Engineer: How does a small helical binder grip a surface where aromatic rings and glycine loops lie among acidic side chains? The site belongs to an SMI1/KNR4 family protein from an unclassified Ruminococcus, and the binder has 87 residues.

Target sequence: MNIAEKYMTDMELNEPSNPLEINKTEDKLKIKFPEQYKKFLLSHNGAEGSIGENSYLVIWSIEDIISLNEEYGVFEFTPEILYFGSDGGDMAYAFDRRNSAVKIVEIPFESISVNDAVTLSDDFDDFIKLIYNR

Starting binder: LLEEFRRRRRERREKRNAAIGGGMTKAEIKEHVRIEEEPIRKIVKLLKIAKKIGEAAEKGDYESIEELAEEAKETYAEILELEALLE

In silico complex, binder last:
């Protein structure tokens, strides 16, 4: 099932990413992105818009991940997580690499502690389904 | 101080959300989201500097505290400038 065709019909979906850029970003950040997230990026290099009846979702392009995390101070202050998007307001969506398996969490941009992160899902497709159904 | 900035953002967001019901386009919604991102980034920077000041104080690292306080003053001035533009 194509997650974008089912749950992201009201969103602007970007053109496919370059697979080499995804690999370079994984290498630079020393992270293994969830396979479902990489599959999404290969089809749509980011997205933005209304999702479900109550939510707004921003997924950043792979080229913007490093610079935006630097701007938000993630590498200096909360290197245990990596932002990949937002709710278009105060909440970041992030990969949590504190455990052996990367999970998806939400955390306020204004949080000063990774302990404020709330686990949403173990993988990307369930994350999209969760936001859609909010 | 930070609570006032949070209150202003909530008010702008509520105004945006009410306007969505009035036929705001996808492009207009996206622009409103972008306008709010820069002050949020600066507020986040200020909060993280404050955390580092606390950590430096625990170590008695007064040189780092002085440098961090100057950076905080600069960041605060930028927030005030951005908030004035959004009024």
């Amino acid at each position: 099932m194509n997650i974008a065709e089912k749950y992201m019909t009201d969103m602007e979906l970007n053109e496919p990413s370059n697979p080499l850029e995804i690999n370079k970003t994984e290498d630079k950040l020393k992270i293994k992105f969830p396979e479902q997230y990489k599959k999404f990026l290969l089809s749509h290099n980011g997205a933005e818009g209304s999702i479900g009846e109550n939510s707004y979702l921003v997924i950043w392009s792979i080229e913007d991940i490093i610079s935006l995390n630097e701007e938000y101070g993630v590498f200096e202050f909360t290197p245990e997580i990596l932002y990949f998007g937002s709710d278009g307001g105060d909440m970041a969506y992030a990969f949590d690499r504190r455990n052996s398996a990367v999970k998806i969490v939400e955390i306020p941009f204004e949080s000063i502690s990774v302990n404020d992160a709330v686990t949403l899902s173990d993988d990307f497709d369930d994350f999209i389904k969760l936001i859609y159904n909010r | 101080l930070l609570e006032e900035f949070r209150r202003r953002r909530r008010e702008r967001r509520e105004k945006r959300n009410a306007a969505i019901g009035g036929g705001m386009t996808k492009a207009e919604i996206k622009e409103h989201v972008r306008i709010e991102e820069e002050p949020i980034r600066k507020i986040v920077k200020l909060l993280k500097i404050a955390k580092k000041i606390g950590e430096a104080a625990e170590k008695g690292d007064y040189e780092s505290i002085e440098e961090l306080a100057e950076e905080a003053k600069e960041t605060y001035a930028e927030i005030l400038e951005l908030e004035a533009l959004l009024e």

Analyst: It has to accommodate both charge and nonpolar surface. At the start, the binder's helix 1 offers arginines to target Asp90 and Glu110, while helix 2 lies across target Tyr56, Tyr72, Phe77 and Phe109. All structures and binding effects here are computed by prediction, not measured. Each mutant is compared with the reference, the best design so far.

Engineer: What does Lys51 to Met do in the binder's helix 2?

Analyst: It is predicted to be neutral. Lysine only grazes target Phe77, whereas methionine rests against target Glu110 and Ile112. The binder also shifts, and its Lys30 loses the salt bridge to target Glu12, so gains and losses may cancel. The reference stays.

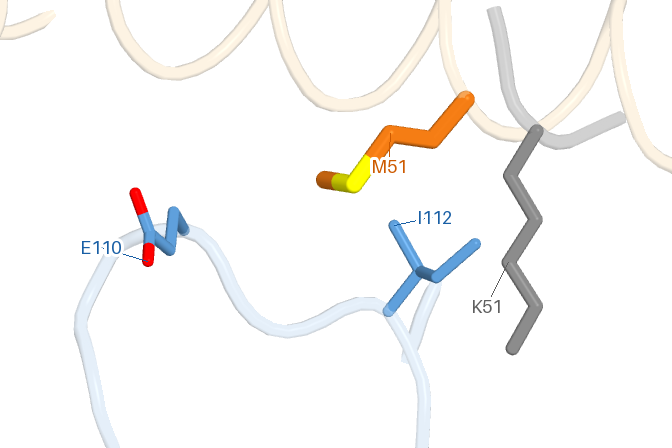
Lys51 to Met near target Glu110 and Ile112, with the old binder overlaid on the new pose, the old side chain gray, the new one orange and target residues blue. Throughout, dashed lines are the polar contacts of just the one model drawn; the discussion ignores those that don't recur across predictions.

Engineer: And Leu47 to Arg, one turn earlier?

Analyst: The calculation is indifferent, so leucine stays. Arginine preserves leucine's packing on target Glu110, hydrogen bonds to its backbone and reaches target Ile112. Possibly offsetting this, binder Arg34 loses its salt bridge to target Glu48.

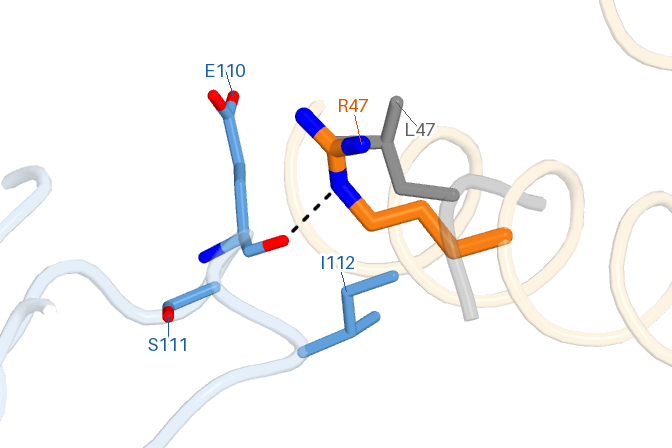
Leu47 to Arg beside target Glu110, Ser111 and Ile112.

Engineer: What about His32 to Gln, also in helix 2?

Analyst: That is predicted to improve binding, and the mutant becomes the reference. Neither side chain makes lasting contact with the target, so the contacts do not explain the gain.

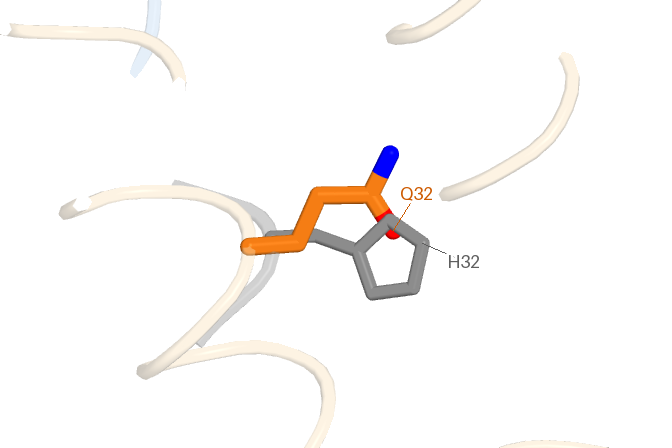
His32 to Gln, with no target residue close enough to draw.

Engineer: Suppose Glu37 goes to Ala in that helix.

Analyst: The substitution is disfavored by the calculation and dropped. Both residues only skim target Tyr72, but binder Arg34 loses its bridge to target Glu48. Glutamate might help position that arginine, although the same bridge disappears without a net penalty in the Arg47 mutant.

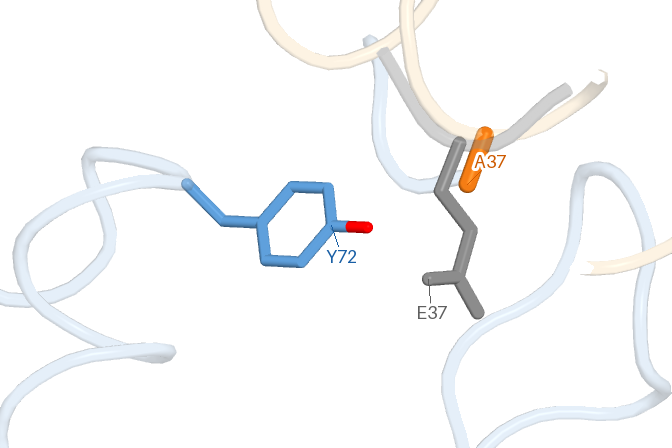
Glu37 to Ala near target Tyr72.

Engineer: How do Val33 to Asn, Leu47 to Lys and Lys48 to Arg fare together?

Analyst: They are predicted to impair binding severely and are discarded. Val33 sits against target Tyr56 and Gly88, which asparagine hardly reaches. Lys47 gives up leucine's contact with target Phe77 in this reference but bonds to the target's Glu110 backbone, and Arg48 pairs with target Glu76. Lost nonpolar packing is a plausible cause, but no single substitution can be blamed.

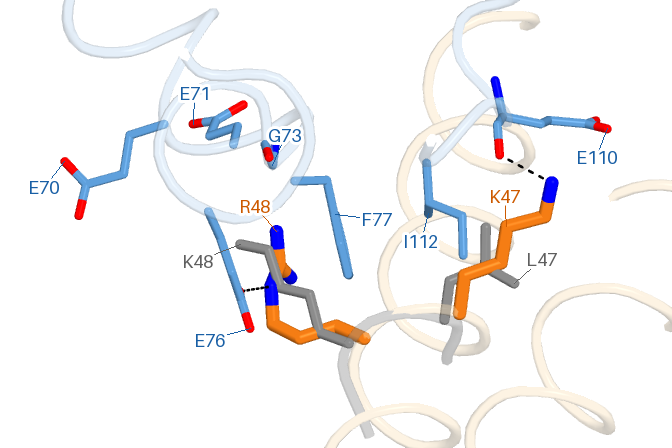
Leu47 to Lys and Lys48 to Arg near target Glu76, Phe77, Glu110 and Ile112.

Engineer: What happens with Glu37 to Tyr?

Analyst: It is predicted to diminish binding, so glutamate stays. Tyrosine reaches much further, hydrogen bonding to target Ser86 and the Gly88 and Gly89 backbone, and leaning on target Phe109. Yet the Arg34 bridge to target Glu48 disappears, as with alanine. Both results suggest an indirect role for glutamate that added contacts do not replace.

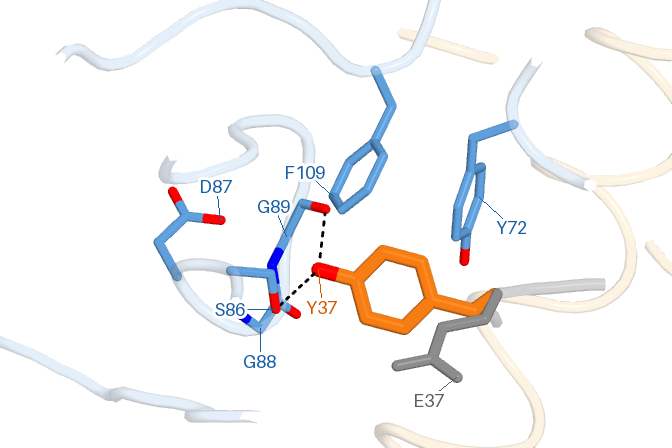
Glu37 to Tyr among target Tyr72, Ser86, Gly88, Gly89 and Phe109.

Engineer: And Lys48 to Arg alone?

Analyst: The predicted effect is neutral, leaving the reference unchanged. Like lysine, arginine touches target Phe77 and bonds to the target's Glu70 backbone. It adds salt bridges to target Glu70 and Glu76, perhaps worth little in competition with water. This substitution alone does not account for the triple mutant's decline.

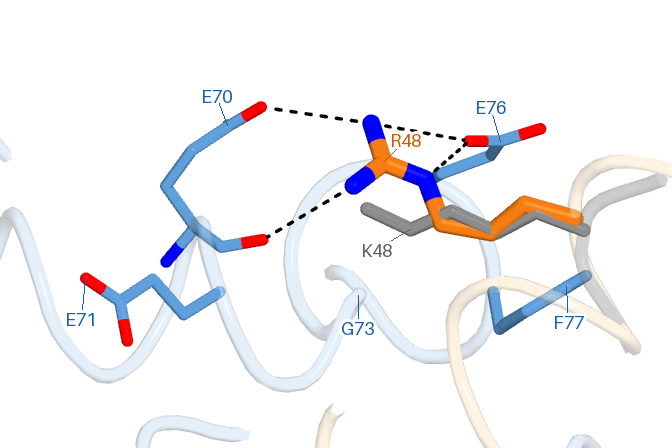
Lys48 to Arg near target Glu70, Glu76 and Phe77.

Engineer: What about Lys48 to Ile?

Analyst: Isoleucine is predicted to boost binding and enters the reference. The backbone hydrogen bond to target Glu70 goes, while packing on target Phe77 remains and binder Lys51 settles against target Glu76. A hydrocarbon side chain probably suits the ring better than a flexible, charged one.

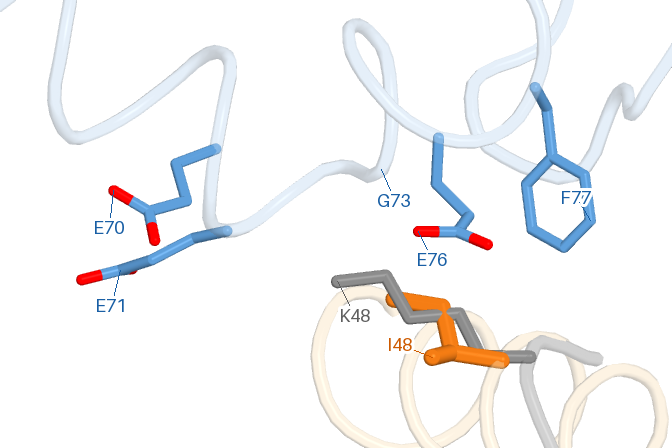
Lys48 to Ile near target Glu70, Glu76 and Phe77.

Engineer: Now take Arg9 to Met and Ile20 to Met in helix 1, with Arg41 to Lys in helix 2.

Analyst: The combination is favored by the calculation and becomes the reference. Met9 trades salt bridges with target Asp90 and Glu110 for packing on target Gly89 and Asp90. Met20 reaches target Tyr56, where isoleucine only brushes target Ser50. Lys41 keeps the bridge to target Glu71 and packing on target Tyr72, but loses the hydrogen bond to that tyrosine. This mutant cannot apportion the credit.

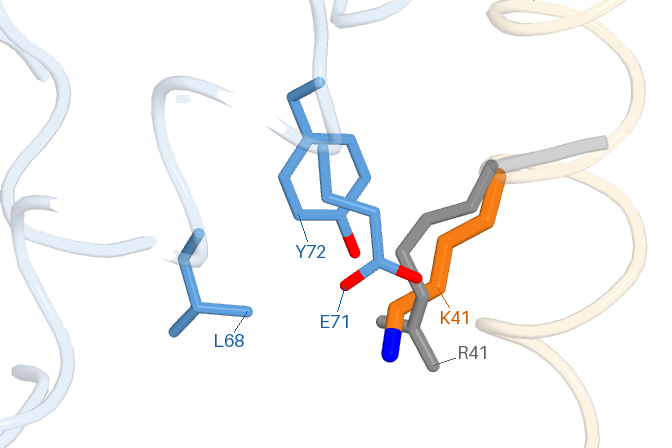
Arg41 to Lys beside target Leu68, Glu71 and Tyr72.

Engineer: What if Met20 goes back to Ile?

Analyst: That is predicted to be strongly deleterious, so methionine stays. Isoleucine meets target Asn54 instead of Tyr56, and binder Arg16 loses its bond to the target's Gly88 backbone. This isolates position 20 as important in the current reference, probably because a longer, unbranched side chain can reach the ring.

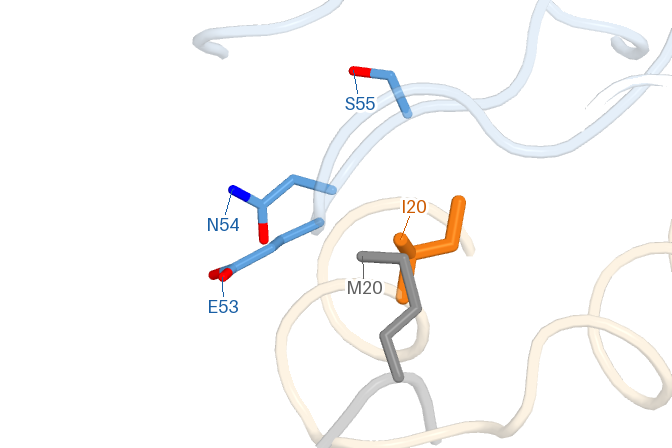
Met20 to Ile near target Glu53, Asn54 and Ser55, with the old binder overlaid on the new pose.

Engineer: How does Ile48 to Leu compare?

Analyst: Predicted binding is essentially unchanged, and isoleucine is retained. Both lie against target Glu76 and Phe77, with leucine also touching target Gly73. Nonpolar character seems to matter more here than where the chain branches.

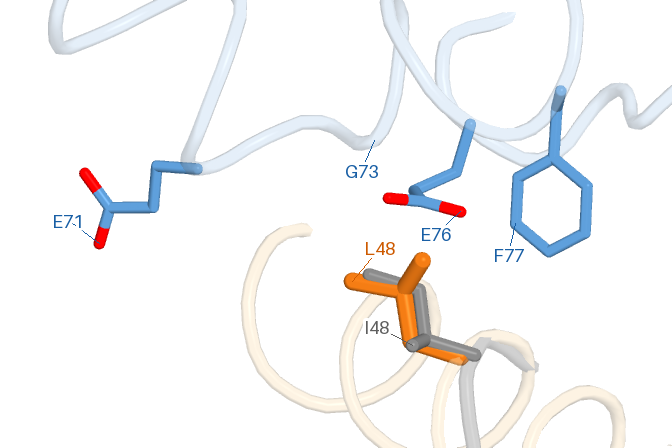
Ile48 to Leu near target Gly73, Glu76 and Phe77.

Engineer: And Ile48 back to Lys?

Analyst: The calculation strongly disfavors it, and it is dropped. Lysine still touches target Phe77 but now bonds to the target's Tyr72 and Phe109 backbone. The binder repositions, and its Leu2 and Arg6 lose their hold on target Glu110. That fits the earlier preference for a nonpolar residue, although the rearrangement may contribute to the penalty.

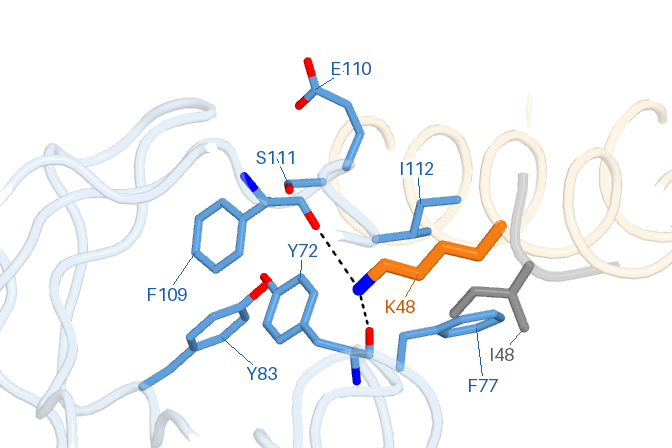
Ile48 to Lys near target Tyr72, Phe77, Phe109 and Glu110, with the old binder overlaid on the new pose.

Engineer: What does Arg34 to Asn do in helix 2?

Analyst: It is predicted to diminish binding sharply, so arginine stays. The salt bridge to target Glu48 vanishes, and the short, neutral asparagine finds no stable partner. A long, positive side chain appears valuable opposite this acidic strand residue.

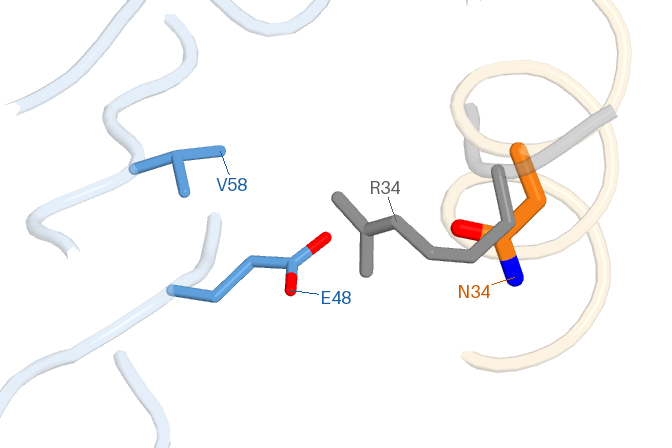
Arg34 to Asn near target Glu48 and Val58.

Engineer: And Val44 to Gln, further along?

Analyst: Glutamine is predicted to be deleterious and is not kept. It retains valine's packing on target Tyr72, bonds to that residue's backbone and touches target Glu110, while binder Leu47 loses contact with Glu110. The longer, polar side chain may crowd its neighbor or shed water at too high a cost.

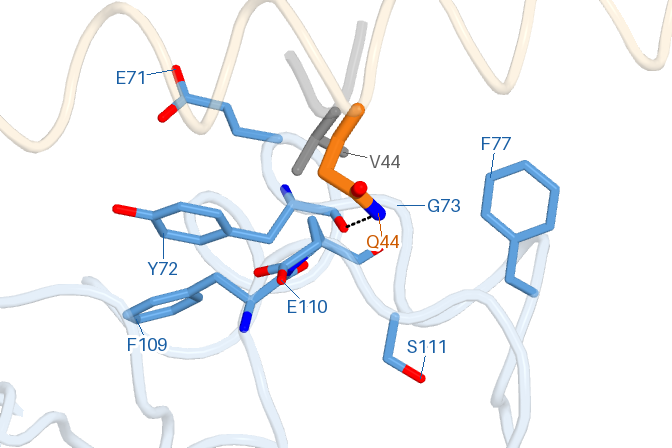
Val44 to Gln among target Tyr72, Phe77, Phe109 and Glu110.

Engineer: What about Pro39 to Ile, in the middle of helix 2?

Analyst: This is predicted to be beneficial and joins the reference. Neither residue keeps contact with the target, but neighboring binder Ile40 gains packing on target Tyr72, while some contacts elsewhere lapse. Proline lacks the backbone NH that a helix uses for hydrogen bonding, so replacing it may let the helix seat better.

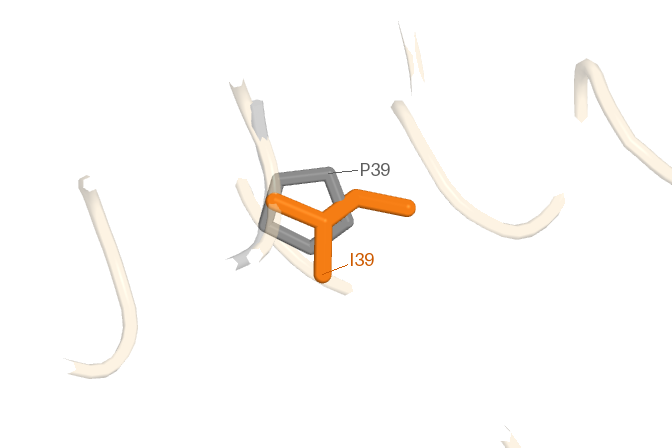
Pro39 to Ile, with no target residue close enough to draw.

Engineer: And Arg16 to Ile in helix 1?

Analyst: It is predicted to impair binding, so arginine remains. Arg16 lies against target Tyr56 and hydrogen bonds to the target's Asp87 and Gly88 backbone. Isoleucine loses all of this, presumably because it lacks both the reach and the hydrogen bond donors.

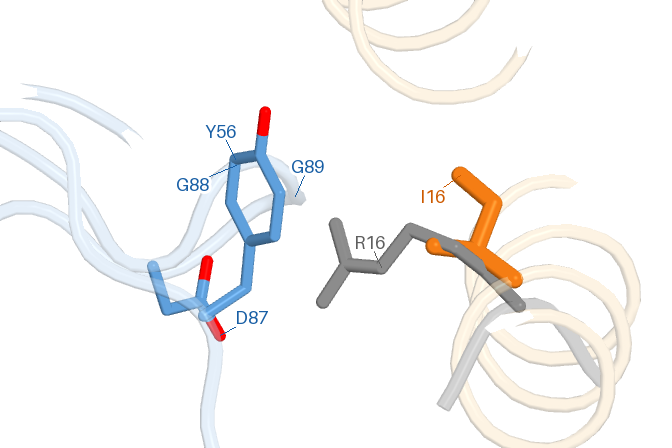
Arg16 to Ile near target Tyr56, Asp87, Gly88 and Gly89.

Engineer: Which design comes out best overall?

Analyst: The one carrying Arg9 to Met, Ile20 to Met, His32 to Gln, Pro39 to Ile, Arg41 to Lys and Lys48 to Ile. It is predicted to bind far better than the start, with a confidently modelled interface.

Final binder: LLEEFRRRMRERREKRNAAMGGGMTKAEIKEQVRIEEEIIKKIVKLLIIAKKIGEAAEKGDYESIEELAEEAKETYAEILELEALLE

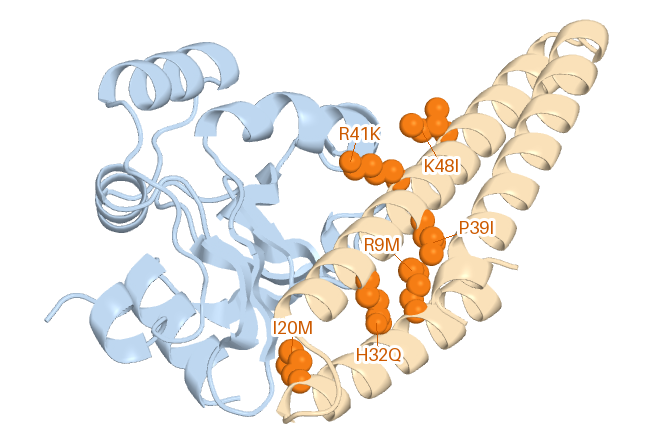
The final complex, with the target pale blue, the binder pale orange and side chains that differ from the start shown as orange spheres.

Engineer: So what does this target want from a binder?

Analyst: The predictions favor nonpolar side chains against its aromatic rings: binder Met20 at target Tyr56, Val44 at Tyr72, and isoleucine or leucine at position 48 against Phe77. Binder Ile29, Val33, Ile40 and Leu47 extend that packing in the model.

They also favor long, positive side chains at particular places, notably binder Arg34 opposite target Glu48 and Arg16 at the target's Asp87 and Gly88 backbone. Binder Arg6, Arg13, Lys30, Lys41 and Lys51 supply further salt bridges, though their individual worth is not established. With little or no direct contact, binder Gln32, Glu37 and Ile39 are preferred too.

The predictions argue against shortening the side chains at binder positions 16, 20 and 34, placing glutamine at 44 or lysine at 48, and leaving proline within helix 2. Extra hydrogen bonds or salt bridges alone are no assurance of better predicted binding, even on this acidic surface.